Shaping a minibinder against a Pezizales glutaredoxin-like protein

The surface this binder covers, on a glutaredoxin-like protein from Pezizales, is made of loops and short stretches of helix, where acidic and basic side chains mix with hydrophobic ones. The binder is a helical protein of 85 residues. Every structure and binding effect described here comes from computation, and none has been measured.

Target sequence: MHPTIRLLLSSSSKPLPPHTLTITLFTRPTCSLCTTAKHVLAQTWEKQHFEYREVDIMDPGNFVGAREYEFDVPVIHIQPTKSVIERTSEVAEGVRWRKLMHRFEVKDVLGGMREVELGG

Starting binder: SYAAVMRLLYRLLKKLKKLRKKVIKALKAGDSARARALFEKYRKTALHLINTYDDHPEMQEHPDMVRRVNRVQAQARALQRAVAQ

The predicted pose of the binder on its target:
């Protein structure tokens, strides 16, 4: 089953300008909380848009640093889109960002987005 | 059942405590291959605990279990880093 937020983002019929914030979801297979987190992020996206990327931490080809979250998924990083570095979980020094782990709701994600925006 | 889940969680916690000691002992002895093999057993057991815990949201009403699972998550991260060195 495709993640709900991925379907919502992919259904845009036109190129959109980069949003000011990116949320990265770190996930693994067989993770019921990760499924919940995807629904939370889909609901959050309807209230305030963001760029979305999803990282399967068990995929061996891909994301520097992501395996450190193996025991903590779901994990999200909330950061300015222009601060995104491809293929790494690291966030540049000096950049305001937020990490949420395990259990979080729409209010928590919106709060984290606000904190990143205010620090920016 | 709730009681069966609690029994499983406590059994897994006891197993994790024993496995962690073995991994640390192997690391202190410089036996990296043994430490990695023991850590794989630890890893599978930790994921079994976390997945079981996460599948039963009523566990959030048990502060002792919440604390113990959080501790395992922190300890598992630390152990993973140590074994990876």
């Amino acid at each position: 089953m495709h993640p709900t937020i991925r379907l919502l983002l992919s259904s845009s019929s036109k190129p959109l300008p980069p949003h000011t914030l990116t949320i990265t979801l770190f996930t693994r297979p067989t993770c019921s909380l990760c499924t919940t987190a995807k629904h939370v992020l889909a609901q959050t996206w309807e209230k305030q848009h963001f760029e979305y990327r999803e990282v399967d931490i068990m995929d061996p080809g891909n994301f520097v640093g992501a395996r450190e979250y193996e025991f903590d998924v779901p994990v999200i990083h909330i950061q300015p889109t222009k601060s995104v570095i491809e293929r790494t979980s690291e966030v540049a020094e000096g950049v305001r960002w937020r990490k949420l782990m395990h259990r979080f709701e729409v209010k928590d994600v919106l709060g984290g987005m606000r904190e990143v925006e205010l620090g920016g | 059942s709730y009681a069966a889940v609690m029994r499983l969680l406590y059994r897994l916690l006891k197993k994790l405590k024993k496995l962690r000691k073995k991994v640390i002992k192997a690391l202190k002895a410089g036996d990296s291959a043994r430490a990695r093999a023991l850590f794989e057993k630890y890893r599978k057991t930790a994921l079994h605990l976390i997945n079981t815990y996460d599948d039963h949201p009523e566990m959030q009403e048990h502060p002792d279990m919440v604390r113990r699972v959080n501790r395992v998550q922190a300890q598992a991260r630390a152990l993973q880093r140590a074994v990876a060195q």

At the start, binder helices 2 and 4 meet the target loop carrying Glu70, Phe71 and Asp72. Helix 2 also reaches target Arg28, Ser32, Leu33 and Arg103. Each round makes changes to the working design, meaning the best binder so far.

Round 1. What does p.Arg43Lys + p.Leu47Gln + p.Asp54Lys, all on helix 2, do?

Prediction: The variant binds much more weakly. No reliable placement on the target emerges. The original residues supply salt bridges to target Glu70 and Arg103 and hydrophobic cover for Phe71. Lys54 may repel Arg103, but the three effects cannot be separated.

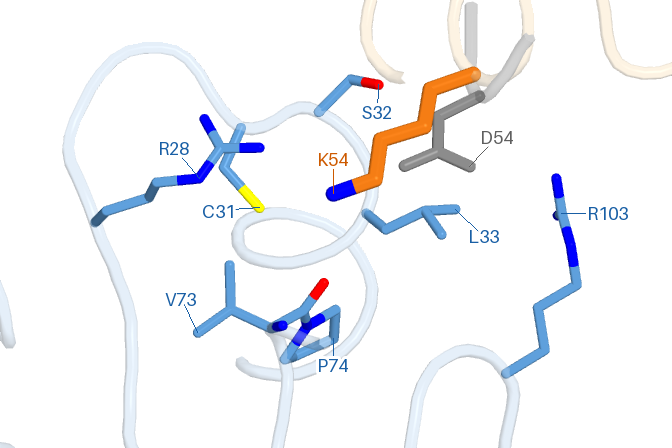
The p.Asp54Lys change, overlaid on the earlier pose near target Leu33 and Arg103, with the old side chain gray, the new one orange and target residues blue. Each close-up shows one of several predicted models, with close polar atoms joined by dashes; the text follows the consensus of the predictions, so the two can differ.

Round 2. How does p.Gln73Leu, on helix 4, fare?

Prediction: Binding is weaker. Gln73 hydrogen-bonds to the backbone of target Phe71. Leucine rests against that residue but has no polar group, which suggests that the hydrogen bond is worth more than the added packing.

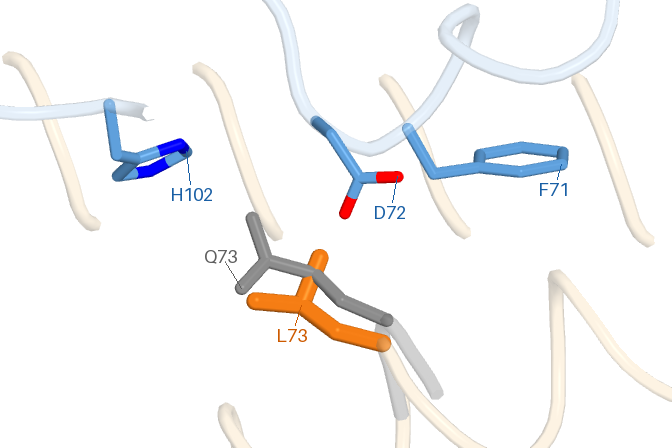
The p.Gln73Leu change beside target Phe71, Asp72 and His102.

Round 3. What about p.Ala76Val, a turn further along?

Prediction: This design binds far more weakly. Ala76 lies against target Phe71, and with valine the complex cannot be modelled confidently. There is probably no room for two more methyl groups.

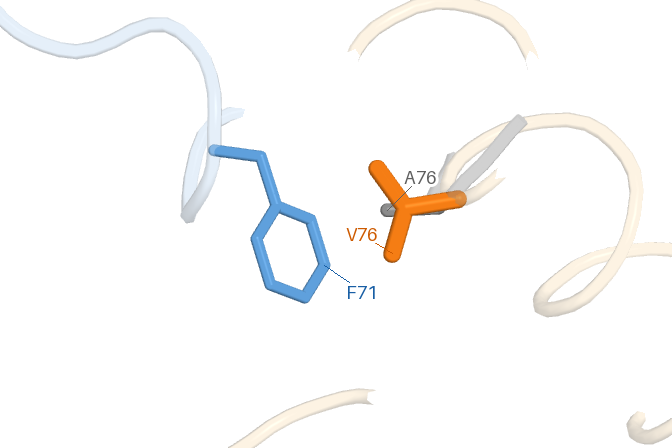
The p.Ala76Val change next to target Phe71.

Round 4. What follows from p.Asn51Val on helix 2?

Prediction: It binds more weakly. Asn51 hydrogen-bonds to target Arg28, which valine only grazes. The arginine apparently prefers a polar partner.

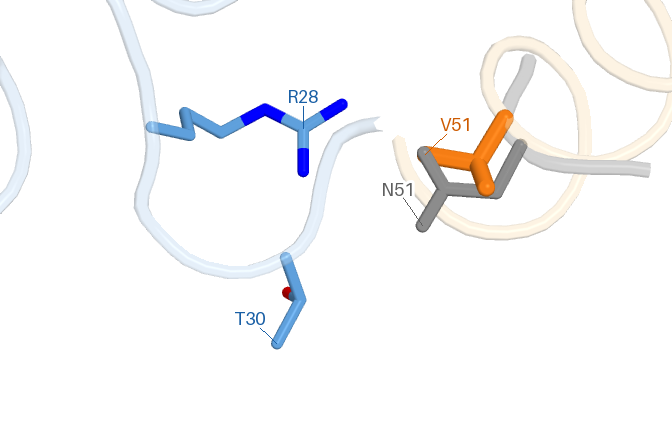
The p.Asn51Val change with target Arg28 and Thr30.

Round 5. What would you expect of p.Arg43Trp + p.Leu47Val + p.Arg81Tyr?

Prediction: Binding is much weaker. The binder finds no convincing position. Tryptophan cannot replace Arg43's salt bridge to target Glu70, and valine may fall short of Phe71. Binder Arg81 has no stable contact to lose at this stage.

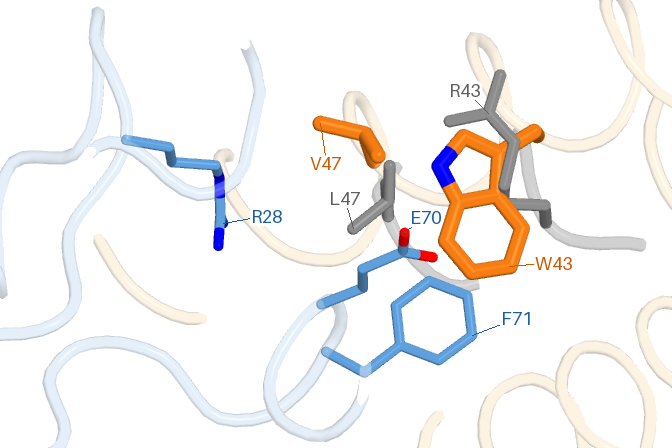
The p.Arg43Trp + p.Leu47Val changes near target Glu70 and Phe71.

Round 6. And p.Ile24Val, on helix 1?

Prediction: Binding is essentially unchanged. Neither side chain makes lasting contact with the target, so the missing methyl group plausibly matters little. The change is not kept.

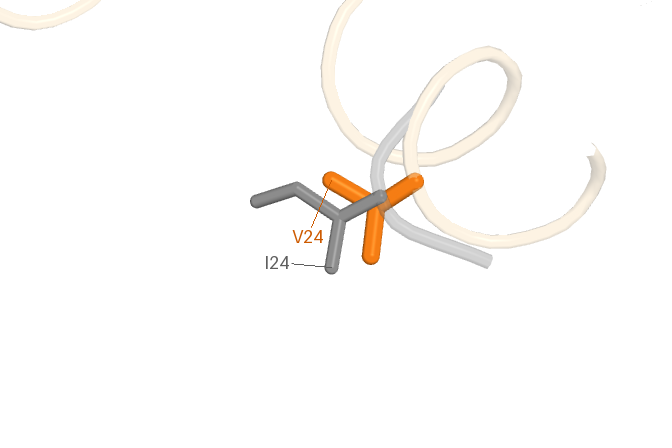
The p.Ile24Val change, with no target residue near enough to draw.

Round 7. What happens with p.Phe39Trp + p.Leu47Gln?

Prediction: The variant binds far more weakly. Both original helix 2 residues touch target Phe71, and no trustworthy complex emerges after the swap. Extra bulk at 39 or polarity at 47 could spoil the fit around that ring.

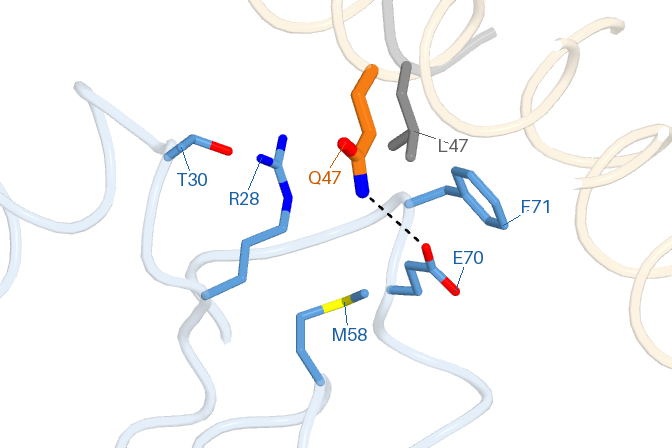
The p.Leu47Gln change near target Met58, Glu70 and Phe71.

Round 8. How about p.Asp54Asn + p.Arg77Lys?

Prediction: Binding stays about level. Asn54 still touches target Leu33 but gives up the Arg103 salt bridge, while Lys77 preserves the bridge to target Asp72. Binder Gln80 slips off Phe71. A negative charge at 54 seems dispensable, though neither change is adopted.

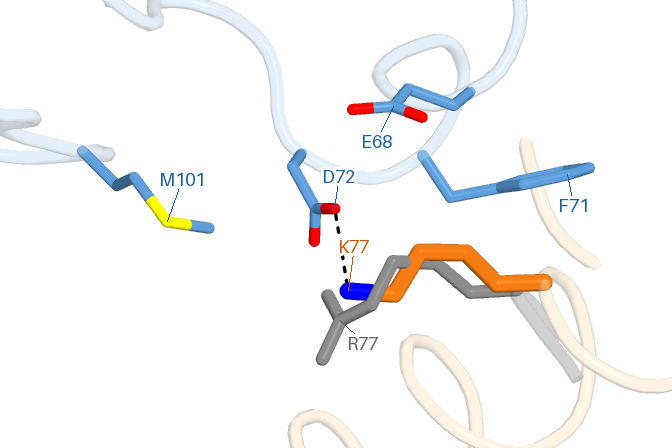
The p.Arg77Lys change near target Glu68, Phe71 and Asp72.

Round 9. What does p.Ala46Thr do on helix 2?

Prediction: It binds about as tightly as before. Threonine maintains the contact with target Phe71, although binder Phe39 loses its own. Modest growth appears tolerable here, but the working design retains alanine.

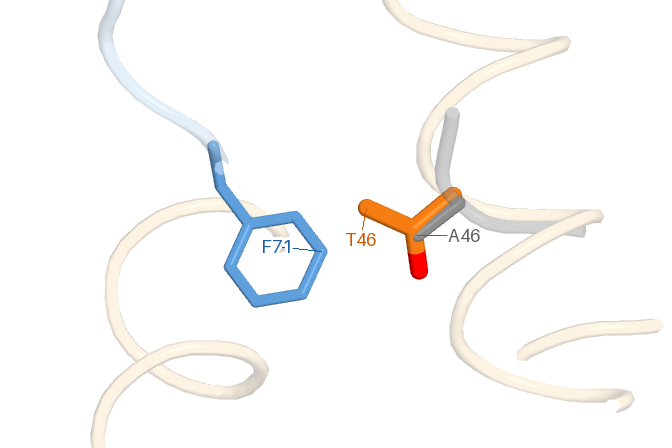
The p.Ala46Thr change beside target Phe71.

Round 10. What of p.Ala46Trp at the same position?

Prediction: This one binds more weakly. Tryptophan touches target Phe71, but binder Arg43, Leu47 and Ile50 no longer do. The large indole probably crowds its neighbours away from the ring.

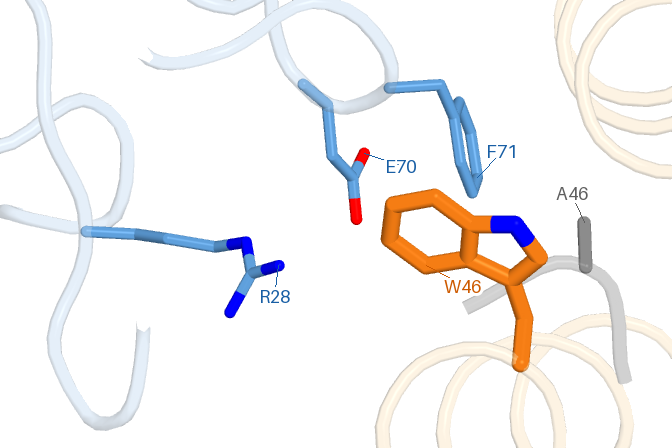
The p.Ala46Trp change with target Arg28, Glu70 and Phe71.

Round 11. How does p.Arg43Lys behave alone?

Prediction: Binding weakens. Lysine keeps the packing against target Glu70 and Phe71 and the Glu70 salt bridge, and it even avoids arginine's close approach to positively charged target Arg67. These contacts do not explain the loss.

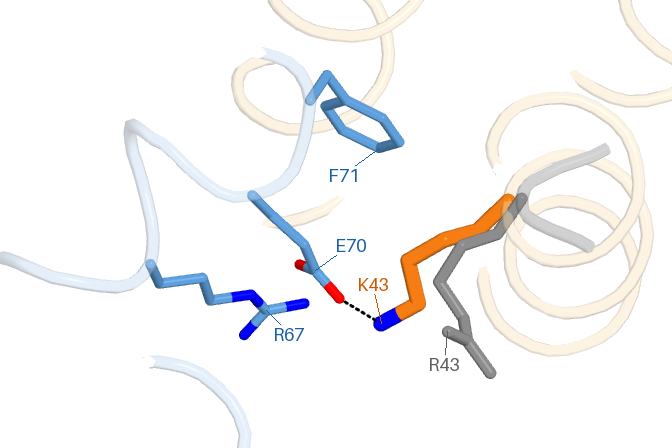
The p.Arg43Lys change near target Arg67, Glu70 and Phe71.

Round 12. Where does p.Arg43Glu + p.Asn51His + p.Arg77Glu lead?

Prediction: The design binds more weakly. It also sits differently. Glu43 meets target His102 and pairs with Arg103, His51 hydrogen-bonds to the backbone of target Val73, and Glu77 just brushes Arg103. Reversing the charges that faced target Glu70 and Asp72 may drive the move.

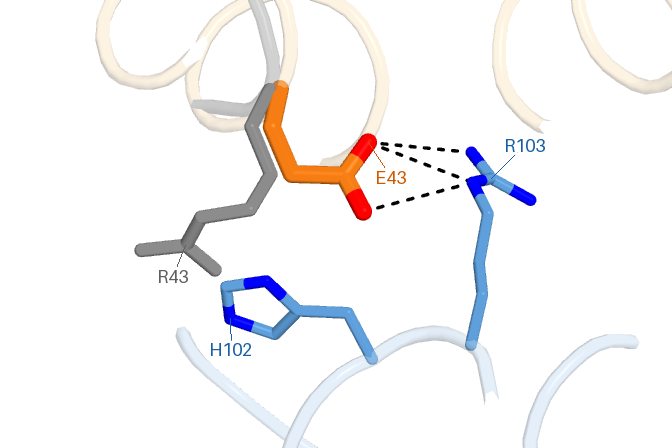
The p.Arg43Glu change near target His102 and Arg103, with the old binder overlaid on the new pose.

Round 13. What comes of p.Arg43Met + p.Asp54Gln?

Prediction: Binding is far weaker. No dependable arrangement is found. Both replacements are neutral and cannot form the salt bridges to target Glu70 and Arg103. Given round 8, losing Arg43 or lengthening residue 54 is a likelier cause than losing the acid.

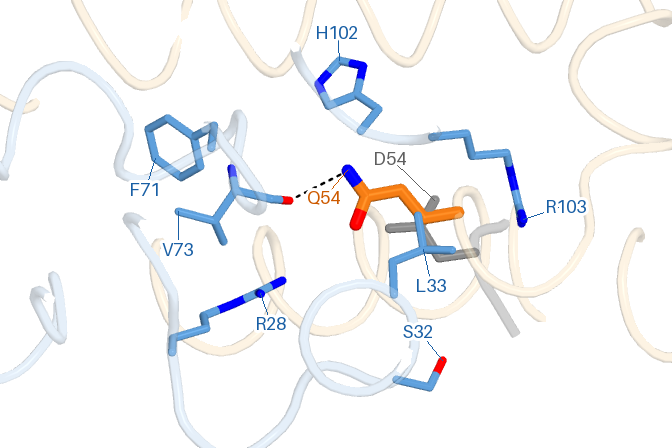
The p.Asp54Gln change near target Leu33, His102 and Arg103.

Round 14. What would you expect of p.Ser32Lys + p.Asn51Asp + p.Gln80Arg?

Prediction: The variant binds more tightly. Asp51 turns the hydrogen bond with target Arg28 into a salt bridge. On helix 4, Arg80 does likewise with target Glu70, still touches Phe71, leans on Glu68, and hydrogen-bonds to the backbones of Arg67 and Glu68. Binder residue 32 has no persistent contact in either form. The new charge pairs probably help, though neither is tested alone. All three changes enter the working design.

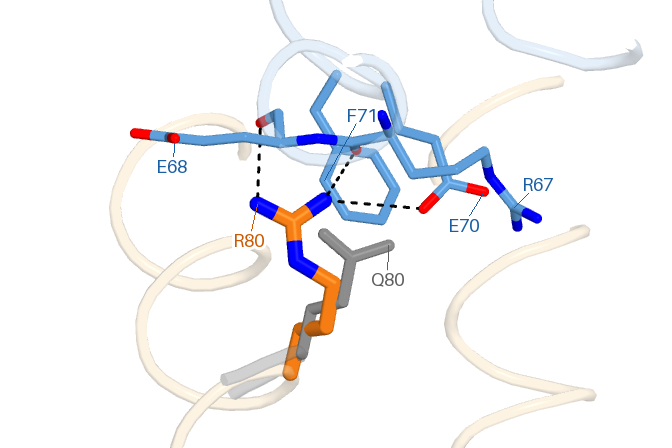
The p.Gln80Arg change among target Arg67, Glu68, Glu70 and Phe71.

Round 15. How does p.Asp54Gln + p.Arg77His fare?

Prediction: It binds much more weakly. Salt bridges to target Arg103 and Asp72 give way to hydrogen bonds with Asp72 and the backbones of target Val73 and Glu68. His77 also reaches Phe71, while binder Arg80 loses hold of Glu68 and Phe71. The new contacts apparently fail to repay those lost.

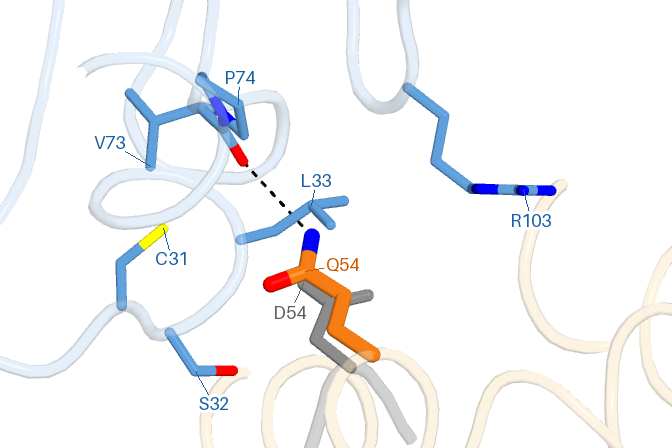
The p.Asp54Gln change near target Leu33, Val73 and Arg103.

Round 16. What about p.Gln73Arg?

Prediction: Binding is tighter. Arginine preserves the hydrogen bond to the backbone of target Phe71 and extends to lie against His102. That reach seems to outweigh losing binder Asp54's salt bridge and some packing by Arg77 and Arg80. The working design takes Arg73.

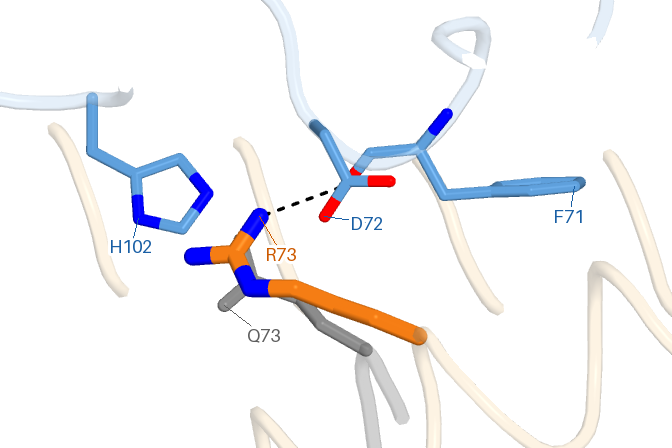
The p.Gln73Arg change beside target Phe71, Asp72 and His102.

Round 17. And what does p.Arg73Phe do?

Prediction: This design binds far more weakly. Phenylalanine touches target Phe71 and His102 but cannot make the backbone hydrogen bond. Other contacts shift both ways, with binder Ala46 leaving Phe71 and Asp54 regaining its salt bridge. As with leucine, the missing donor is the likely problem.

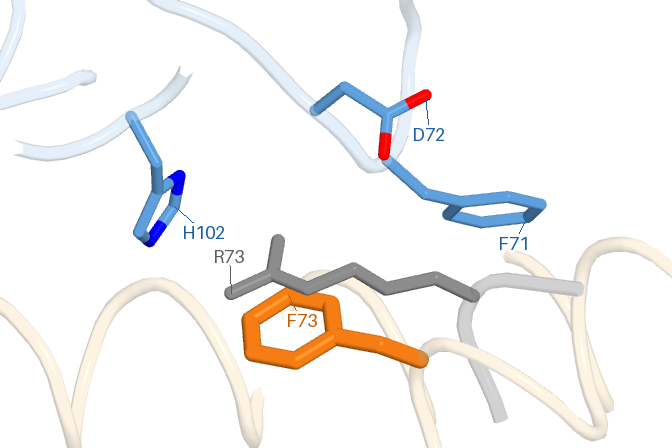
The p.Arg73Phe change beside target Phe71, Asp72 and His102.

Round 18. What happens with p.Gln60Leu + p.Arg77Thr?

Prediction: It binds more tightly. On helix 3, Leu60 settles against target Arg103, which glutamine only skims in the working design. Thr77 gives up the Asp72 salt bridge and hardly reaches the target, while binder Arg80 gains contact with target Arg67. Leucine may suit the hydrocarbon stem of Arg103, but the credit belongs to the pair, and both changes are kept.

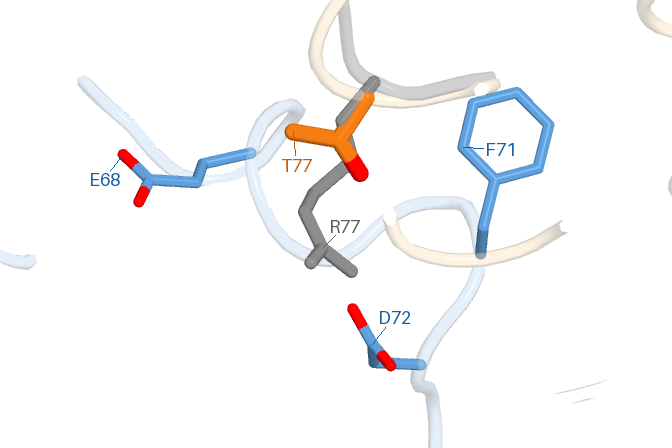
The p.Arg77Thr change near target Glu68, Phe71 and Asp72.

Round 19. What follows from p.Asp54Glu + p.Leu60Ala + p.Arg80Glu?

Prediction: Binding is much weaker. Glu54 gains a salt bridge to target Arg103, but Ala60 loses contact. Glu80 pairs with target Arg67 yet sits near negatively charged Glu70, and binder Arg81 loses a salt bridge to target Glu68. Repulsion and lost contacts plausibly outweigh the new pairs.

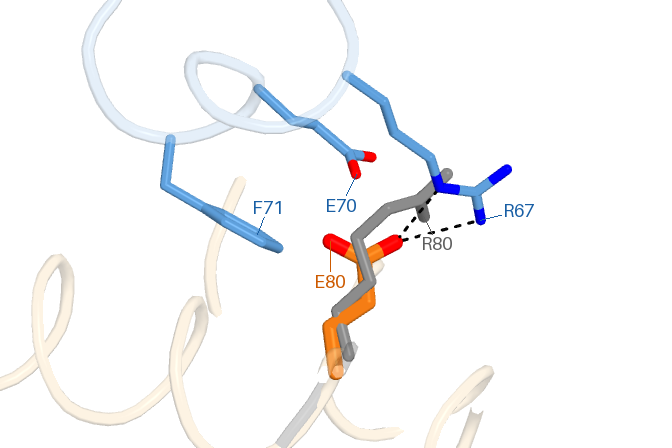
The p.Arg80Glu change near target Arg67, Glu70 and Phe71.

The best design is the one from round 18, carrying p.Ser32Lys + p.Asn51Asp + p.Gln60Leu + p.Gln73Arg + p.Arg77Thr + p.Gln80Arg. It is predicted to bind much more tightly than the start, with a confidently modelled interface.

Final binder: SYAAVMRLLYRLLKKLKKLRKKVIKALKAGDKARARALFEKYRKTALHLIDTYDDHPEMLEHPDMVRRVNRVRAQATALRRAVAQ

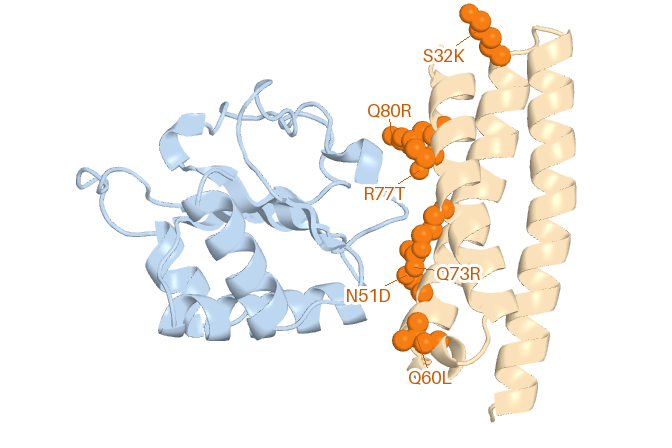
The whole final complex, with the target pale blue, the binder pale orange and side chains that differ from the start as orange spheres.

So what does this target want? The predictions favor a snug pocket around target Phe71, built from binder Arg43, Ala46, Leu47, Ile50 and Ala76. Position 76 does better with alanine than valine, and 46 accepts threonine but suffers with tryptophan. Leucine looks safest at 47, although it is only ever changed in combination.

Around that pocket, they favor matched polar partners: arginines at 43 and 80 for target Glu70, aspartate at 51 for target Arg28, and a long hydrogen-bond donor at 73 that reaches both the Phe71 backbone and target His102. Leucine at 60, against target Arg103, is favored together with threonine at 77. At 54, beside target Leu33, short aspartate or asparagine fits, whereas longer side chains appear only in combinations predicted to bind more weakly. The predictions argue against crowding Phe71, putting hydrophobic residues at 51 or 73, and placing acids opposite target Glu70.